The target is an intracellular proteinase inhibitor from Bacillaceae.

Target sequence: MKKSYTWIGIALLLILSACGQGSNSPTTGSGGEEEVSDWSYDVKIDQVENEMDVTMTVTNHQDNESNLDFSSGQKYEIILRDESGEEVYRYSEGKMFTMALVIETVSPGESLSFTEKVSLEGLEVGEYELEAELLIIAIDGEELEDRDMFKEVLKVEIE

Starting binder sequence: NLQDPLEFKNLDDFYKYFSENAYRLIIYMEYDEDYDTYNVLVIVYPKGEPEPIIQTYRYVPPR

Co-folded model of the target and the binder:
């Protein structure tokens, strides 16, 4: 049986997005005051029986609409780790996602929210670490400076 | 208006979807060691259409 060389590398999804690297925002000089961010990210967990609802919400605090770019059909990732640090749950496991750019527009003062139901079946009672991330790669075509901007790590008690 | 899904919950749903919409289906899978996933190229020969359609997906295998 001969190997076919019909596989031609169709790996050109290298779209050069406008890279907004290193924009120097004015430094805050106020005595001890914190600068209000244009965006906020919140993770809410609601545990009922053998399920955990993970709600990931990003809010646009700007006066203008903005686009959030996702590099694929995967909008978020959720990882649960036990006390030893072992990964016991991963949202993406077993799934397929389109490799196309996905753009979500968020109006001024509005939010984009996702809820995932995480099955806790088969997990031991105890403390876990939940990591919930929105897989946003750019805002208005500019690559994020802080890659963890839309990532939260929470301690979760599974009962 | 036919728009291919952004995600599939498993391989079975992927095969069912494309099998229902095509008279011929060619699937290539290539392991991506950088991400521990598979790059999936599907060539769809849609029913009643002369030209194939190419779609790309990332498959995250079960542990």
């Amino acid at each position: 049986m001969k190997k076919s060389y019909t596989w031609i590398g169709i790996a050109l999804l290298l779209i050069l997005s406008a890279c907004g690297q290193g924009s120097n925002s004015p430094t805050t000089g106020s005595g001890g005051e914190e600068e209000v961010s244009d965006w906020s990210y919140d993770v809410k967990i609601d545990q009922v029986e053998n399920e955990m609802d993970v709600t990931m919400t990003v809010t646009n605090h700007q006066d203008n609409e903005s686009n959030l770019d996702f590099s694929s059909g995967q909008k978020y990732e959720i990882i649960l780790r036990d006390e030893s640090g072992e990964e016991v749950y991963r949202y993406s496991e077993g799934k397929m996602f389109t490799m196309a750019l996905v753009i979500e527009t968020v109006s001024p003062g509005e939010s984009l929210s996702f809820t995932e139901k995480v099955s806790l079946e088969g997990l031991e009672v105890g403390e876990y670490e939940l990591e919930a991330e929105l897989l946003i790669i750019a805002i208005d075509g500019e690559e994020l400076e802080d890659r963890d901007m839309f990532k939260e790590v929470l301690k979760v008690e599974i009962e | 208006n036919l728009q291919d899904p952004l995600e599939f919950k498993n391989l079975d749903d992927f095969y069912k979807y494309f099998s229902e919409n095509a008279y011929r289906l060619i699937i290539y899978m290539e392991y991506d060691e950088d991400y521990d996933t598979y790059n999936v190229l599907v060539i769809v020969y849609p029913k009643g259409e002369p030209e194939p359609i190419i779609q790309t997906y990332r498959y995250v295998p079960p542990r």

All structures and binding effects here are model predictions, and experiments might show something different.

## Step 1: Y59M+P61T+P62H

In the binder's third strand, Y59 rests against target G94 and M96. In the following loop, P61 grazes target E93 and G94, and P62 leans on G94.

Predicted binding is greatly reduced, and the starting design remains the parent. The variant cannot be placed reliably on the target. Losing the tyrosine ring or the stiffness of the prolines could be responsible.

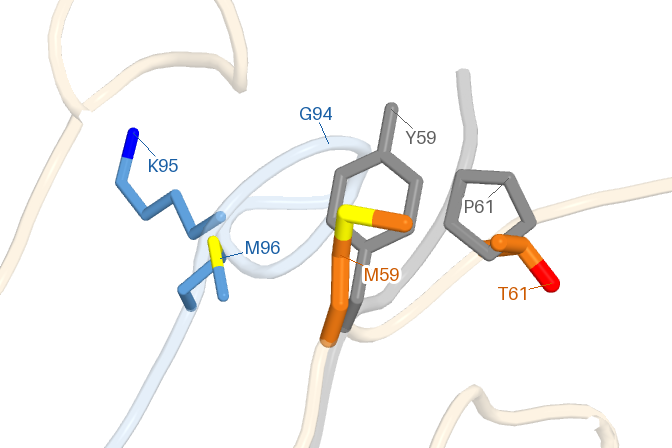
Y59M and P61T beside target G94, K95 and M96, with old side chains gray, new ones orange and target residues blue. Here and below, any dashes link polar atoms that lie close in one sampled model; the description keeps to bonds found in a majority of the models.

## Step 2: F14L+E30D+R58K

F14, in the binder's helix, touches target M96, while E30 makes no lasting contact. R58 forms a backbone hydrogen bond with target F97 and lies against M99.

The variant ranks far lower and is dropped. L14 and K58 keep those contacts, and K58 adds a hydrogen bond to target Q74. However, the binder moves: its L6 loses a backbone bond to target T98, and its E7 leaves target Y91 and F97. Conservative substitutions may together have unsettled this loop.

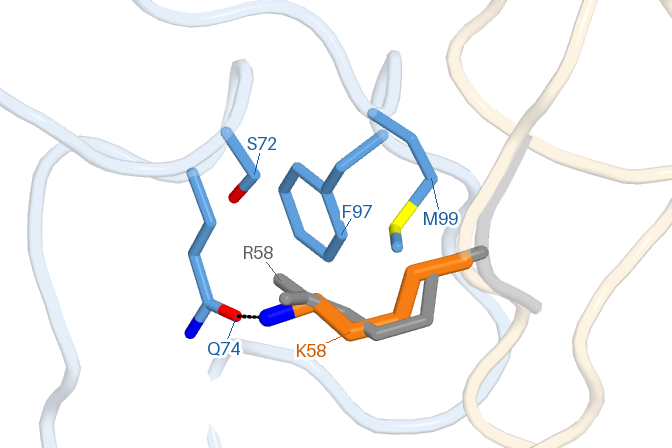
R58K with target S72, Q74, F97 and M99, the old binder overlaid on the new pose.

## Step 3: K9E

Binder K9 sits in the N-terminal loop, only brushing target G94 and K95.

Predicted binding is essentially unchanged, so the parent stays. E9 forms a salt bridge with target K95. Replacing like charges with opposite ones looks attractive, but an exposed ion pair competes with water, which may explain the lack of benefit.

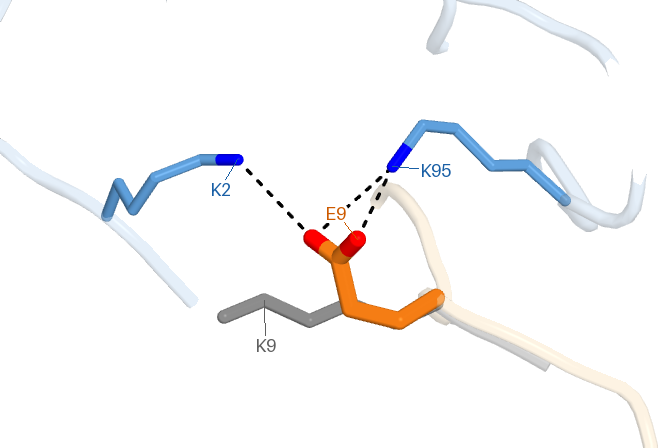
K9E with target K2 and K95.

## Step 4: D4L+K9E+Y17F

The mutation at binder K9, beside target K95, returns with changes to loop residue D4 and helix residue Y17, neither of which holds a contact with the target.

Predicted affinity increases, and this variant becomes the parent. E9 again pairs with target K95, while L4 and F17 make no persistent contact. Since K9E alone was neutral, the gain probably involves the other mutations or the combination, but the contacts do not show how.

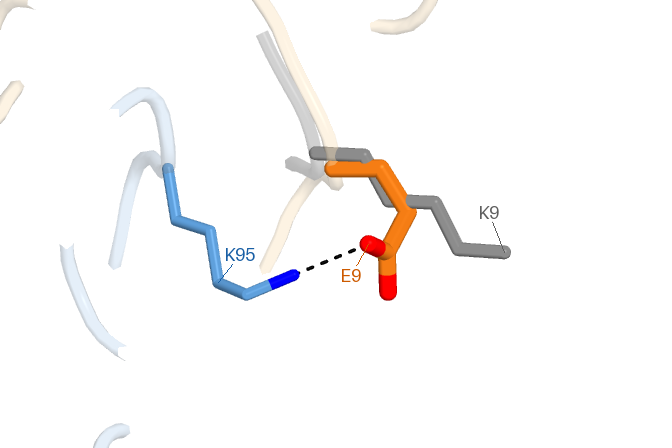
K9E with target K95.

## Step 5: L11Q

In this parent, L11 of the binder's helix lies just within reach of target G94 and M96.

The mutation is computed to be unfavorable and is not kept. Q11 has no stable contact with the target, although binder N39 now meets target M99. Leucine probably helps complete the hydrophobic surroundings of M96, a role poorly suited to a polar amide.

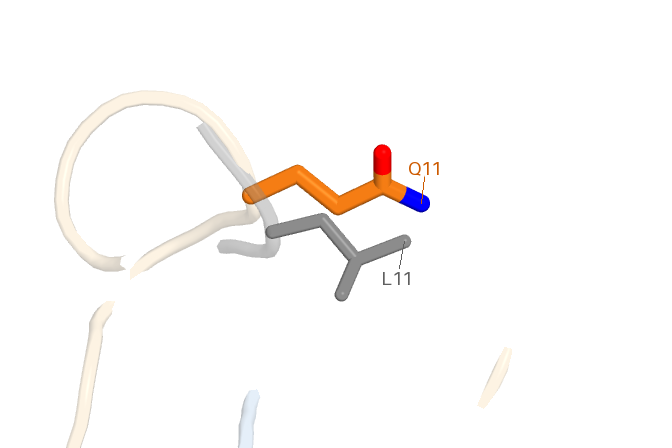
L11Q, the old binder overlaid on the new pose, with no target residue near enough to draw.

## Step 6: P5H+Y59V+V60D+R63S

Binder P5 skims target T98, and Y59 covers target G94 and M96. V60 touches target S92 and makes backbone hydrogen bonds with G94 and K95. The terminal R63 forms a salt bridge with target E93 and hydrogen-bonds to the backbone of E87.

Predicted affinity falls sharply, leaving the parent in place. No dependable binding arrangement emerges. The mutations remove a ring and a positive charge while adding an acid near an acidic target patch, and any of these could contribute.

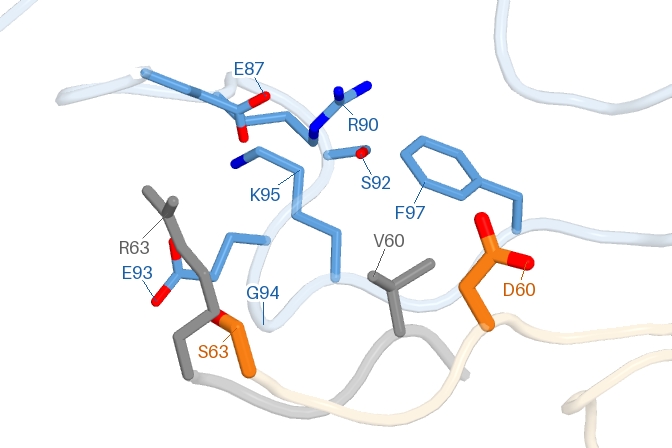
V60D and R63S on the parent's pose, with target E87, R90, S92, E93, G94, K95 and F97.

## Step 7: T56W+Y57F+P62R+R63D

Binder T56 meets target M99 through packing and a backbone hydrogen bond, and Y57 spans target M96, F97 and T98. P62 touches target G94, while R63 engages target E87 and E93.

The modelled interface deteriorates, and the variant is set aside. The binder shifts, though W56 and F57 retain their partners and R62 contacts target E93 and G94. D63 loses the salt bridge and the bond to E87, and puts negative charge near E93. That repulsion is a plausible cause, though not an isolated one.

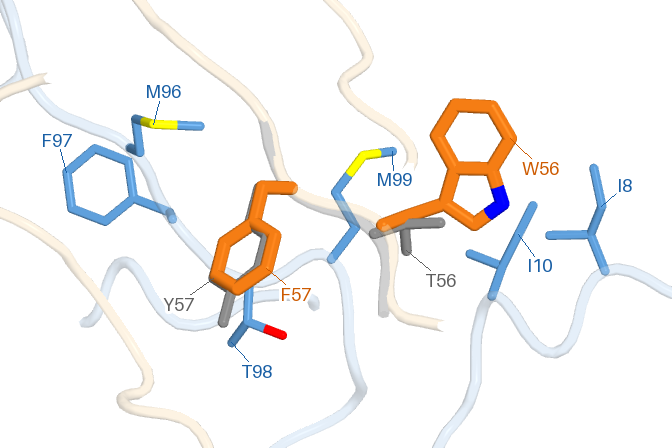
Y57F and T56W with target I8, I10, M96, F97, T98 and M99, the old binder overlaid on the new pose.

## Step 8: F18L+L25Y+I26E+N39D

F18 in the binder's helix and L25 and I26 in its first strand have no sustained target contact. N39, in the second strand, lightly touches target M99.

This combination ranks higher and is carried forward as the parent. D39 still only grazes M99, and the other new residues remain out of contact. The interface offers no explanation, although an effect on the binder's own fold is possible.

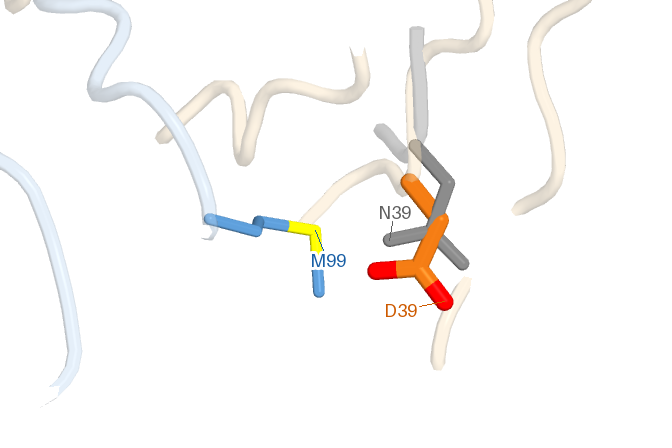
N39D with target M99.

## Step 9: P5T+Y57P+R58E+P62K

Binder P5 lies at the edge of target T98, and P62 against target G94. Y57 covers target M96 through T98, and R58 bonds to the backbone of target F97 while touching M99.

The set is computed to be strongly unfavorable and is discarded. The prediction settles on no trustworthy complex. Y57P is a natural suspect, because proline lacks an amide hydrogen and tends to distort strands, and this strand pairs directly with the target.

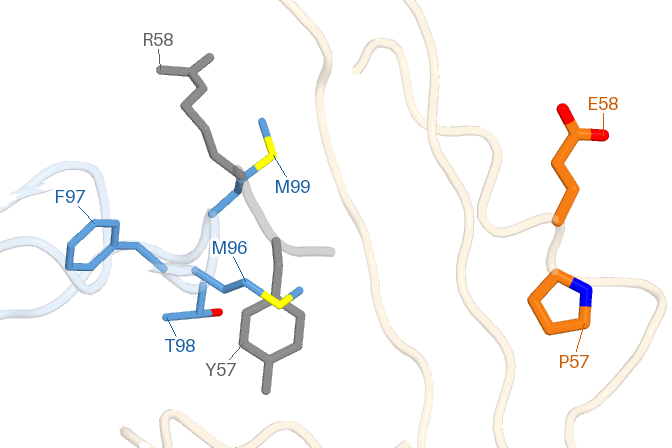
Y57P and R58E on the parent's pose, with target M96, F97, T98 and M99.

## Step 10: Q3P+L6D+Y57F

Binder Q3 is clear of the target. L6 nestles against target T98 and V102 and makes a backbone hydrogen bond with T98, while Y57 lies along target M96, F97 and T98.

Predicted binding is reduced, so the parent stands. P3 stays out of contact, and F57 keeps the tyrosine's partners. D6 preserves the backbone bond and gains a salt bridge with target K75, but loses V102. The ion pair may be a poor exchange for hydrophobic packing.

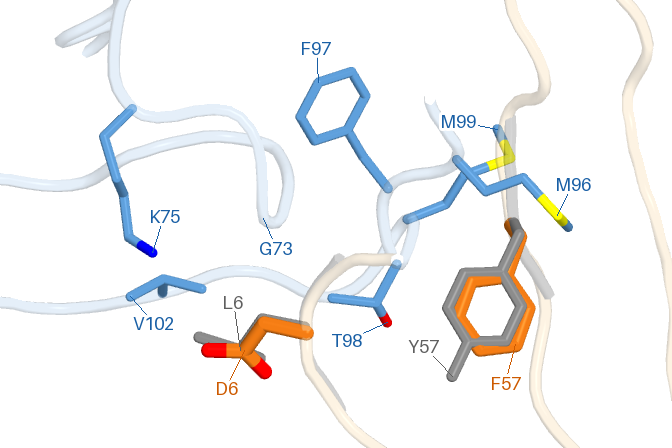
L6D and Y57F with target G73, K75, M96, F97, T98, M99 and V102.

## Step 11: Y57L

This time binder Y57, with its contacts to target M96, F97 and T98, is changed alone.

The modelled interface improves, making this the new parent. L57 touches the same residues, but its surroundings adjust. Binder P5 gains a backbone hydrogen bond to target T98, L6 trades side-chain contact with T98 for target G73, and E7 forms a salt bridge with target K95. Binder Q55 loses its hydrogen bond to T98. The smaller side chain may let the N-terminal loop settle more comfortably.

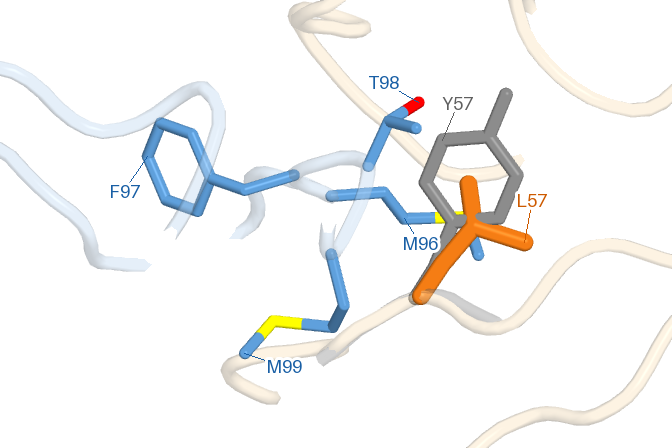
Y57L with target M96, F97, T98 and M99, the old binder overlaid on the new pose.

## Step 12: L57A

The newly introduced binder L57, lying across target M96, F97 and T98, is trimmed to alanine.

The variant ranks about level with the parent, and leucine is retained. A57 reaches only M96. Binder Y59 gains contact with target K95, while L11 loses M96. Taken with step 11, this suggests that shedding the tyrosine's bulk matters more than leucine's extra contacts.

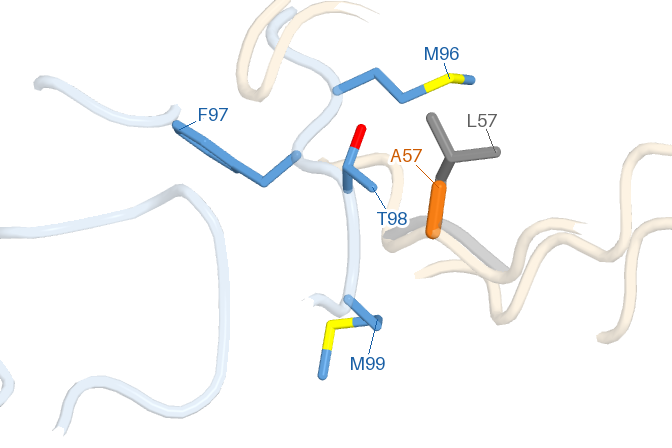
L57A with target M96, F97, T98 and M99.

## Step 13: L11V+T56F+Y59V+P61H

Binder L11 and Y59 both press against target M96, with Y59 also covering G94. T56 pairs with target M99, and P61 lies on the fringe of target E93 and G94.

Predicted affinity decreases steeply, and the parent is kept. F56 preserves the M99 contacts, and H61 brushes E93. V11 no longer reaches the target, V59 keeps M96 but loses G94, and binder R63 loses its bond to target E87. Shortening side chains around M96 probably loosens its enclosure.

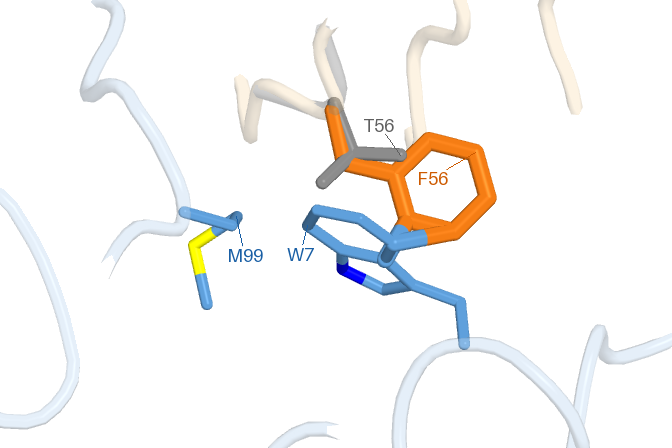
T56F with target W7 and M99, the old binder overlaid on the new pose.

## Step 14: L6W+N10S+L57K+R63H

Binder L6 touches target G73 and V102 and bonds to the T98 backbone, while N10 grazes target G94. L57 spans target M96 through T98, and R63 holds target E87 and E93.

The variant ranks lower and goes no further. W6 adds packing with target T98 and A100, K57 hydrogen-bonds to T98, and S10 changes little. However, H63 keeps only a backbone bond to E93, and binder L11 and V40 lose M96. These losses may outweigh the added contacts.

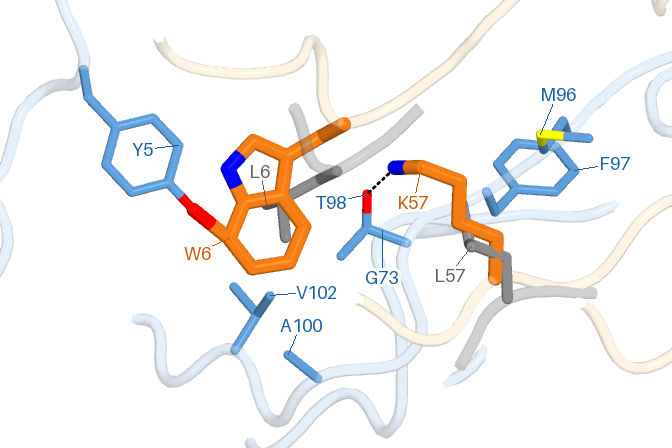
L6W and L57K with target Y5, G73, M96, F97, T98, A100 and V102.

## Step 15: V60E

Binder V60 sits against target S92 and E93, with its backbone hydrogen-bonded to target G94 and K95.

Predicted affinity decreases, so valine stays. E60 keeps these contacts and adds a hydrogen bond to S92, but its charge comes close to target E77. Repulsion, together with glutamate's weaker preference for strands, probably costs more than the new bond provides.

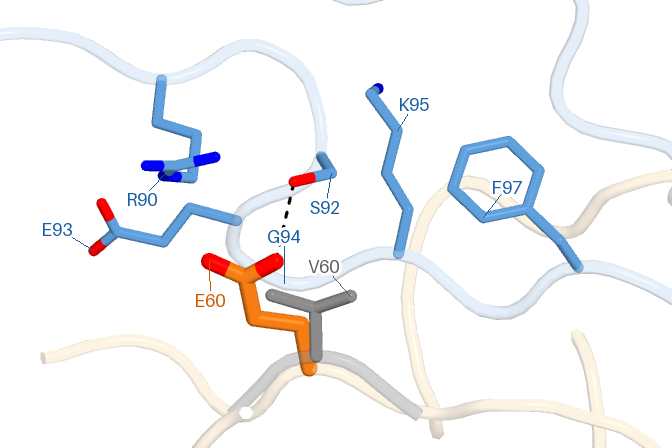
V60E with target R90, S92, E93, G94, K95 and F97.

## Step 16: P5K+L6F+E49D+P62K

Binder P5 and L6 make backbone hydrogen bonds with target T98, and L6 also touches target G73 and V102. E49 is off the interface, and P62 rests on target G94.

The outcome is computed to be highly unfavorable, and the parent carries on. All these contacts survive, and K62 adds target E93, so the contacts do not account for the drop. Replacing the prolines may make both ends of the binder more flexible and costlier to order.

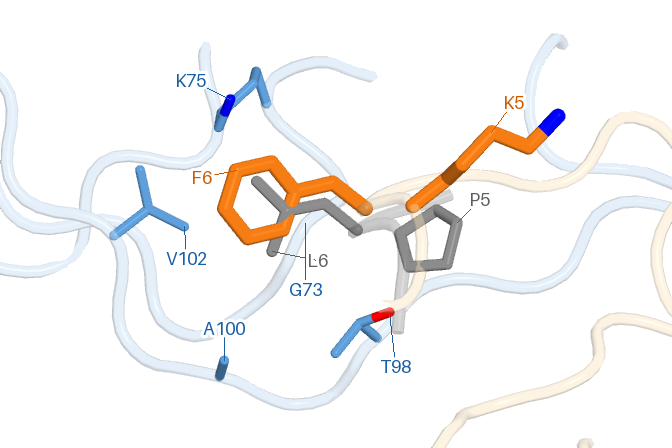
L6F and P5K with target G73, K75, T98, A100 and V102.

## Step 17: L6I+L11V+Y59L

Binder L6 meets target G73, T98 and V102. L11 and Y59 flank target M96, and Y59 extends over G94.

The modelled interface deteriorates markedly, and none of the mutations is adopted. The binder repositions, with I6 losing V102, V11 only skimming G94 and M96, and L59 losing G94. All the replacements are hydrophobic, so shape and reach seem to matter as well as polarity.

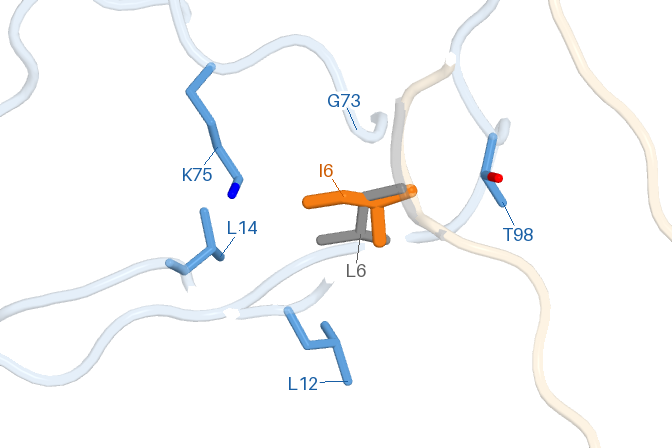
L6I with target L12, L14, G73, K75 and T98, the old binder overlaid on the new pose.

## Step 18: L4Y+F8Y+N10Q+V40I

Binder L4 and N10 make glancing contact with target T98 and G94, respectively. F8 and V40 both lie against target M96, and F8 also hydrogen-bonds to its backbone.

Predicted binding is much reduced, and the parent is retained. Y8 and Q10 keep their partners, but Y4 leaves the target and I40 hardly reaches M96. The binder sits differently, with L6 losing target G73 and Q55 losing target T98. An added hydroxyl and methyl group may crowd the space around M96.

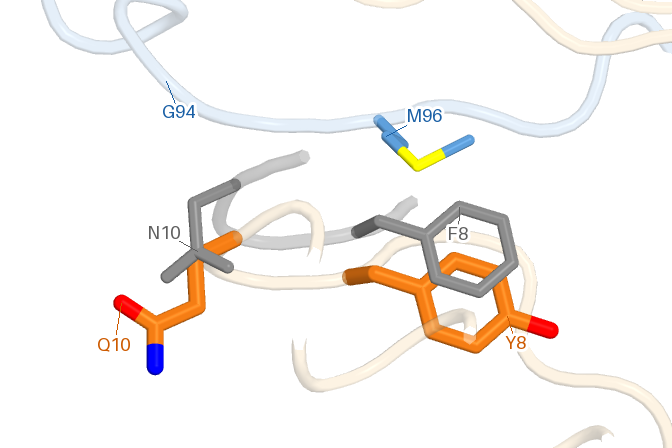
F8Y and N10Q with target G94 and M96.

## The final design and what the target wants

The best design is the parent from step 11, carrying D4L+K9E+Y17F+F18L+L25Y+I26E+N39D+Y57L. It ranks far higher than the start, and its interface is predicted with confidence.

Final binder sequence: NLQLPLEFENLDDFYKFLSENAYRYEIYMEYDEDYDTYDVLVIVYPKGEPEPIIQTLRYVPPR

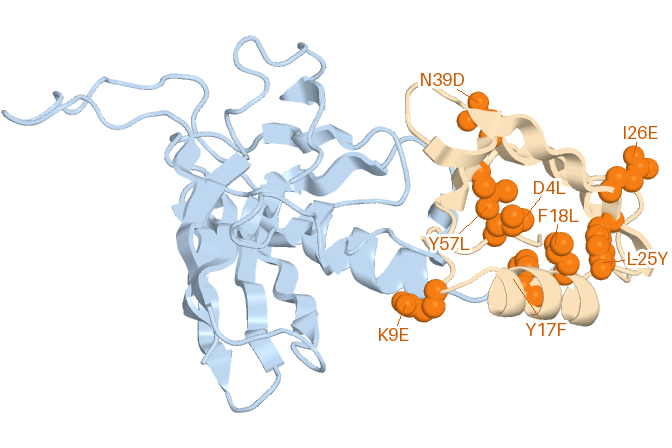
The final complex, with the target pale blue, the binder pale orange and side chains that differ from the start as orange spheres.

The predictions favor a binder that grips the target's G94 to M99 strand through backbone hydrogen bonds from binder positions 5, 6, 8, 56, 58 and 60. Target M96 is the hydrophobic center, surrounded by binder F8, L11, F14, V40, L57 and Y59.

Single mutations give the firmest guidance. Position 11 prefers leucine to polar glutamine, and position 60 prefers valine to an acid near target E77. At position 57, leucine ranks above tyrosine, and alanine does about as well as leucine.

Combined mutations suggest, less certainly, keeping leucine at 6 for target G73 and V102, tyrosine at 59 for G94 and M96, arginine at 63 for E87 and E93, and the prolines at 5, 61 and 62. The predictions argue against proline within the pairing strand and against giving up packing around M96. An added salt bridge or hydrogen bond does not by itself ensure better predicted binding.